Shaping a minibinder against a four helix bundle protein

The binder covers a helical face of its target, a four helix bundle protein from Bacteroidota, where aromatic and aliphatic side chains lie among small residues and a few acidic ones. The binder has 76 residues and meets this face with its second and third helices.

Target sequence: MENEPVKKGNAIVAKSFDFALSIIQYSEALEELRKFVVANQLLKSGTSIGANVWEAQHAESRADFVHKLKIAAKEANETEYWLLLCKHSQQYPTIEDKLEKLLELQKLLSRIISSSKNK

Starting binder: MNANEYFNKLISMGKGGEEAKKLKIFAKFLLKLPKDDPKAQKKHMGFFILVVRYYFGKENKDAKEDIFLTERDMAQ

The structures and every gain or loss in binding described here come from computation, not from measurement. Each round mutates the best design so far, and all mutations are in the binder.

Problem: The backbone of binder G46 hydrogen bonds to target W54, while binder A75 grazes target R62. What do G46N and A75K do together?

Solution: The pair is predicted to be damaging and is dropped. The binder shifts, its N46 only brushes target E55, and its K75 finds no lasting partner. Losing the backbone bond may be responsible, though the two mutations are not separated.

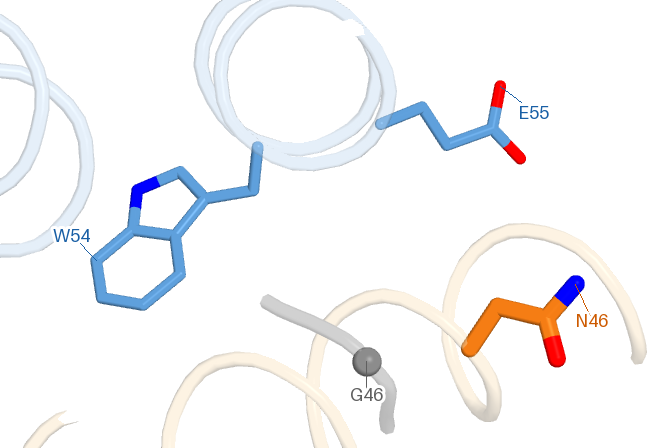
G46N beside target W54 and E55, with the old side chain gray, the new one orange and target residues blue. Each close-up shows one of several predicted models, with close polar atoms joined by dashes; a bond that most other predictions lack is treated as absent in the text.

Problem: Q76 ends the binder chain and has no steady contact with the target. Does Q76K matter?

Solution: It is predicted to be tolerated, with no real change, and is not kept. The lysine also stays clear of the target, although binder Y54 loses touch with target V13.

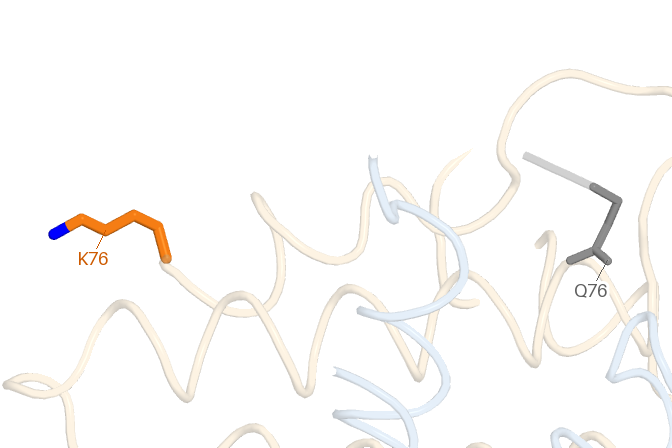
Q76K, with no target residue near enough to draw.

Problem: Binder L23 and Y55 reach target F17 from different helices. What follows from L23D with Y55Q?

Solution: This round is predicted to be severely damaging and is discarded. No reliable bound arrangement emerges, so the new contacts are unknown. A charge and an amide probably make poor neighbours for a nonpolar ring.

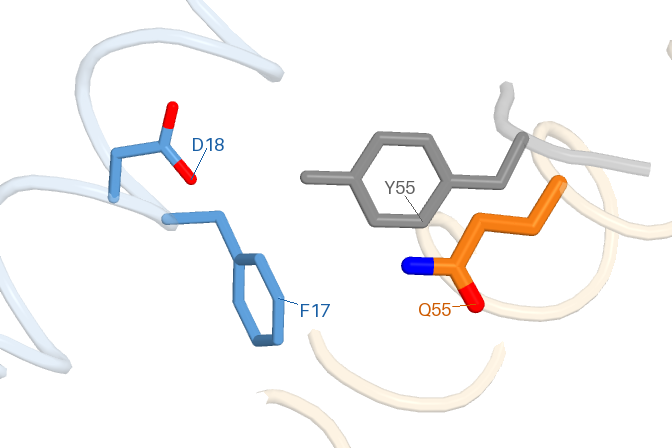
Y55Q with target F17 and D18.

Problem: Binder I25 rests on target L21, and binder F47 lies against target S16, F17, G50, A51 and W54. How do I25L and F47Y fare?

Solution: They are predicted to be highly damaging, and neither stays. The binder cannot be placed with confidence. The added hydroxyl may not fit the snug site around the ring, but I25L could share the blame.

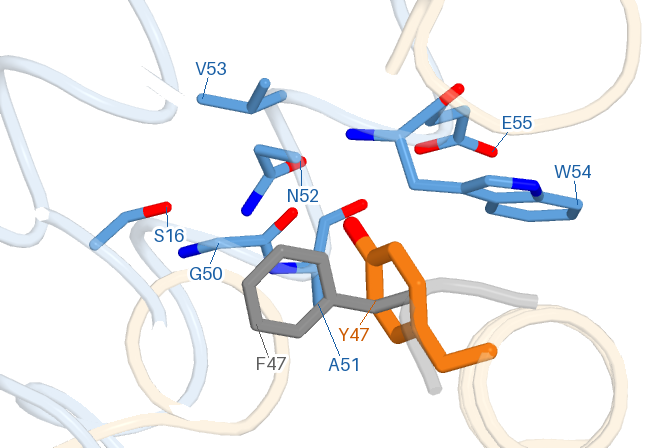
F47Y near target S16, G50, A51 and W54.

Problem: Binder K42 grazes target W54, while binder L50 spans target V13 and W54. What about K42M with L50V?

Solution: The combination is predicted to be damaging and is set aside. Binder M42 still only skims target W54, and binder V50 keeps W54 but loses target V13. The binder shifts, bringing its E71 against target K8. Valine may be too short to bridge both partners.

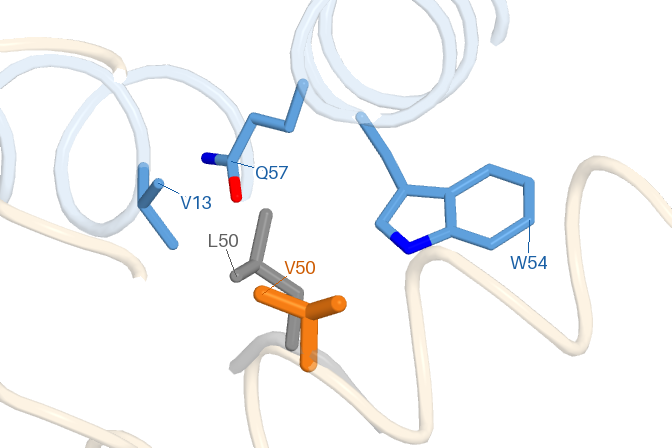
L50V with target V13, W54 and Q57.

Problem: In the starting design, E71 of the binder's fourth helix has no regular target partner. What does the charge reversal E71K do?

Solution: The swap is predicted to be tolerated but brings no gain, so glutamate stays. The binder moves and its Y54 leaves target V13, yet the lysine makes no lasting contact, which may be why charge matters little here.

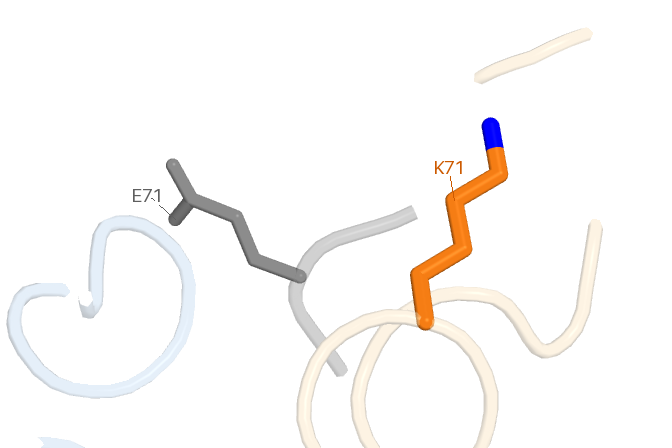
E71K, with no target residue in drawing range.

Problem: Binder G46, in the third helix, meets target W54 through its backbone. What happens with G46S alone?

Solution: Serine is predicted to be strongly damaging and is rejected. It keeps the backbone bond and adds a hydrogen bond and packing with W54, but the binder shifts and its K43 comes off that ring. Asparagine accompanied similar displacement, suggesting that glycine permits a close fit. The contacts do not explain why serine costs more.

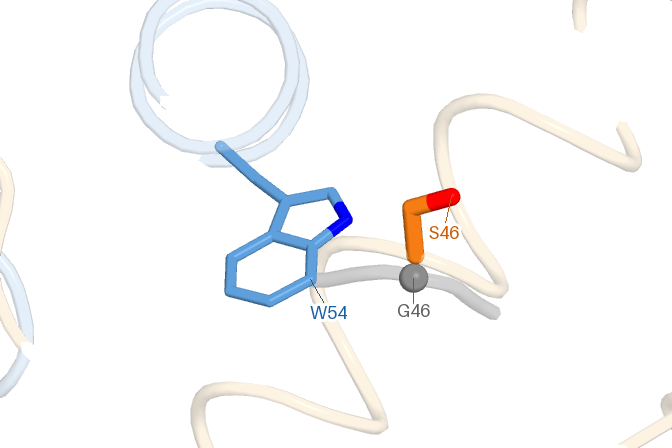
G46S beside target W54.

Problem: Binder F26 covers target F17, L21 and I24, and binder L50 touches target V13 and W54. What comes of F26M with L50V?

Solution: Together they are predicted to be very damaging, so the starting design stands. No dependable pose is found. Since the other L50V variant suffers less, trading a broad ring for a flexible chain probably adds to the harm.

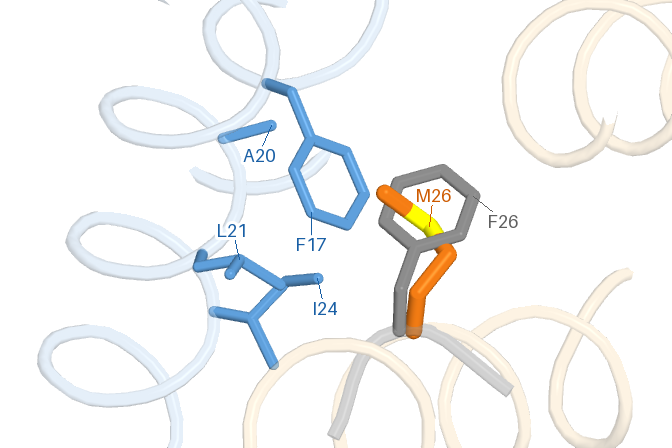
F26M with target F17, A20, L21 and I24.

Problem: Y54, in the binder's third helix, sits against target N10, V13 and A14. How does Y54L compare?

Solution: Leucine is predicted to be strongly advantageous, and this variant becomes the best design so far. It touches the same residues, so contacts alone do not explain the gain. A compact aliphatic side chain may fit the valine and alanine better than a bulky phenol.

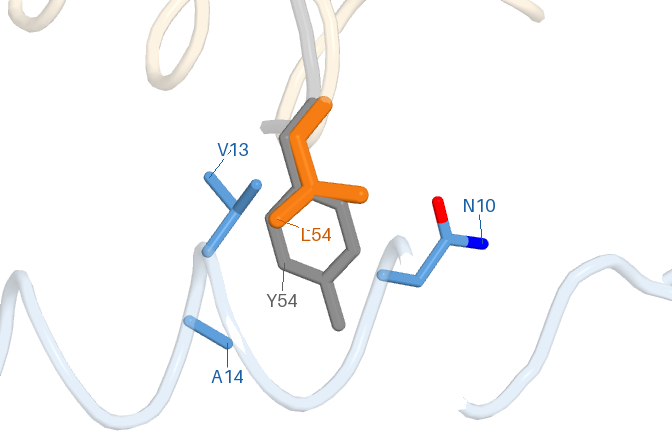
Y54L with target N10, V13 and A14.

Problem: Binder F47 still nestles among target S16, F17, G50, A51 and W54. What is the effect of F47L?

Solution: The mutation is predicted to be damaging, and phenylalanine remains. Leucine loses target S16 and A51. Elsewhere, binder I25 gains target Q25 and binder K22 leaves target F17. The smaller side chain seems to underfill the site.

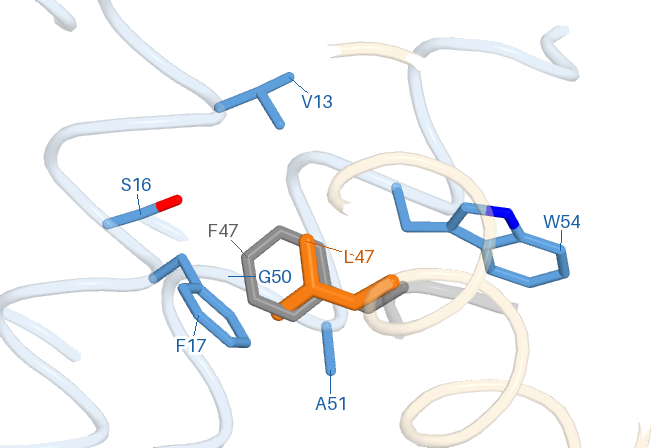
F47L among target S16, F17, G50, A51 and W54.

Problem: Binder K43 lies along target W54 and E55. Does K43R change things?

Solution: Arginine is predicted to be tolerated, about level with lysine, and is not adopted. It keeps both partners and forms a salt bridge with E55. Either long, positive side chain appears to serve.

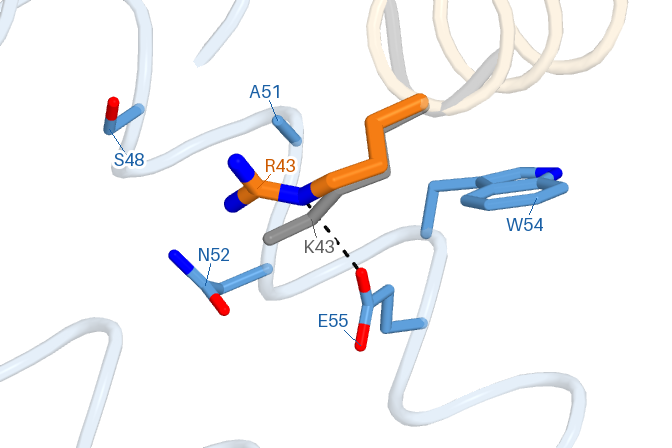
K43R near target N52, W54 and E55.

Problem: K58 sits in a binder loop without a steady target contact. What does K58R bring?

Solution: This mutation is predicted to be tolerated, leaving the best design so far unchanged. Arginine also fails to engage the target, which likely accounts for the even result.

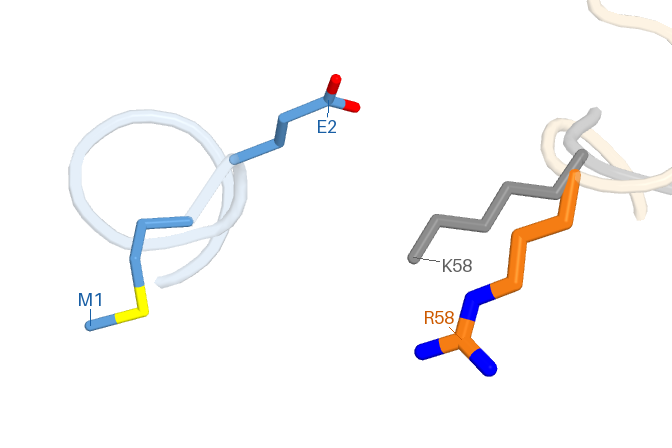
K58R with target M1 and E2.

Problem: Binder L54 covers target N10, V13 and A14, and binder Y55 leans on target F17. How do L54Q and Y55N turn out?

Solution: The two amides are predicted to be severely damaging and are dropped. The binder shifts, its Q54 loses target A14, and its N55 holds nothing consistently. Reduced nonpolar packing is the likely cause, with each mutation's share unknown.

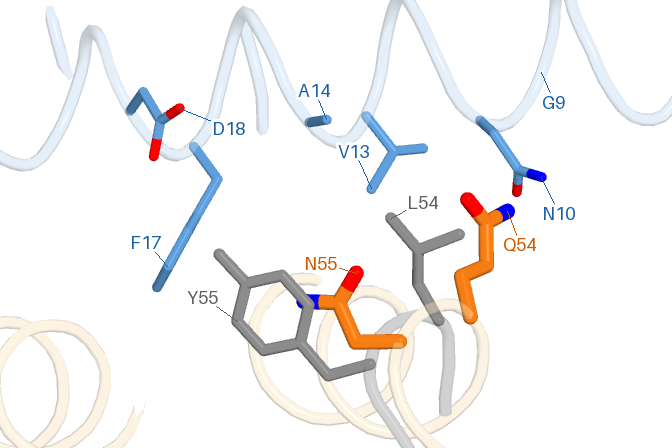
L54Q and Y55N with target N10, V13, A14 and F17.

Problem: Binder G17, in the second helix, and binder D66, in the fourth, both lack steady target contacts. What do G17V and D66I do?

Solution: The pair is predicted to be highly advantageous and joins Y54L in the best design so far. Neither new residue steadily touches the target, so contacts offer no explanation. Better packing within the binder is one possibility, and neither mutation can be credited alone.

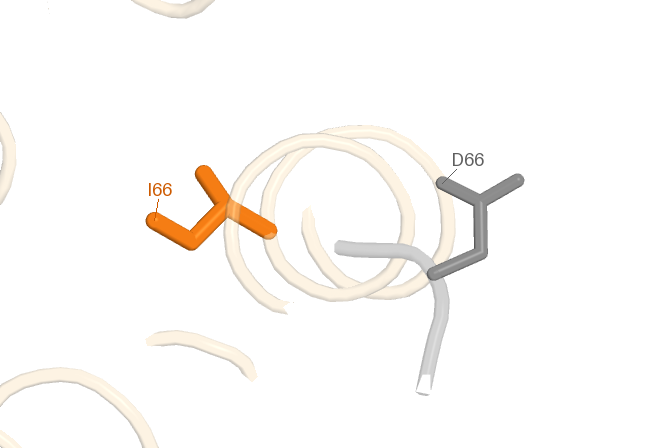
D66I, with no target residue close enough to show.

Problem: Binder F47 now contacts target S16, F17, G50 and W54. What results from F47E?

Solution: Glutamate is predicted to be very damaging and is not retained. It touches target F17 and G50 and hydrogen bonds to the backbone of target A51, but both it and binder K43 lose target W54. Burying a charge probably costs more than the bond repays.

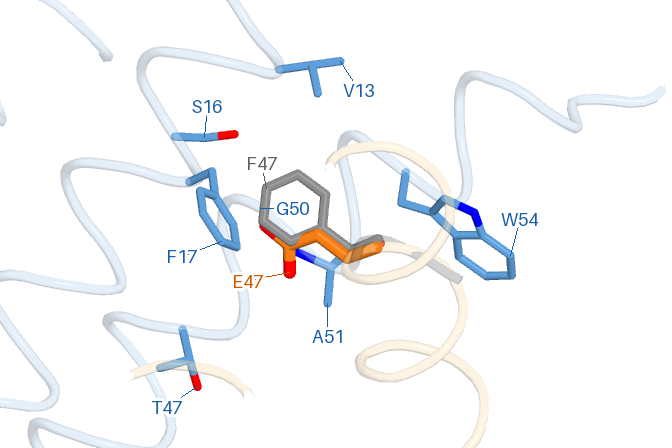
F47E among target F17, G50, A51 and W54.

Problem: Binder K22 forms a salt bridge with target D18 and touches target L21, while binder L50 bridges target V13 and W54. What about K22T with L50R?

Solution: These mutations are predicted to be strongly damaging, and neither is kept. Threonine retains L21 but loses the salt bridge. Arginine keeps W54 and hydrogen bonds to target N10, while both it and binder L54 lose target V13. Binder K43 trades target W54 for a bond to target N52. The lost charge pair and the uncovered valine may both contribute.

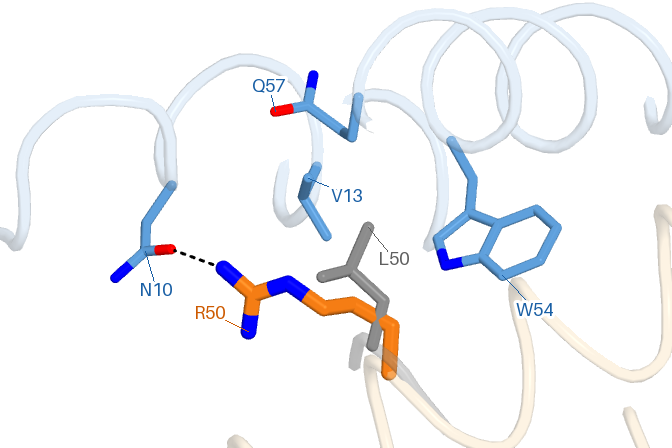
L50R with target N10, V13, W54 and Q57.

The best design overall carries G17V, Y54L and D66I and is predicted to bind far better than the start.

Final binder: MNANEYFNKLISMGKGVEEAKKLKIFAKFLLKLPKDDPKAQKKHMGFFILVVRLYFGKENKDAKEIIFLTERDMAQ

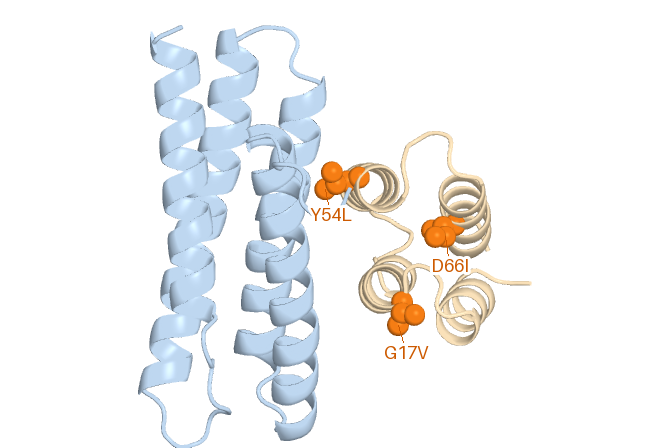
The final complex, with the target pale blue, the binder pale orange and side chains that differ from the start as orange spheres.

What does this target want from a binder? The predictions favor nonpolar cover over target F17, supplied by binder L23, F26, F47, V51 and Y55, with binder I25 and F29 extending it across target L21, I24 and L43. Single mutations give the clearest preferences in the binder: phenylalanine at 47, glycine at 46, leucine over tyrosine at 54, and either lysine or arginine at 43. Paired mutations suggest, less firmly, keeping leucine at 50, the ring at 26 and lysine at 22 opposite target D18. Away from the interface, binder V17 and I66 are favored together.

The predictions discourage charges or amides in the nonpolar patch, shorter side chains at binder positions 47 and 50, and an added side chain at 46, even when it offers another hydrogen bond.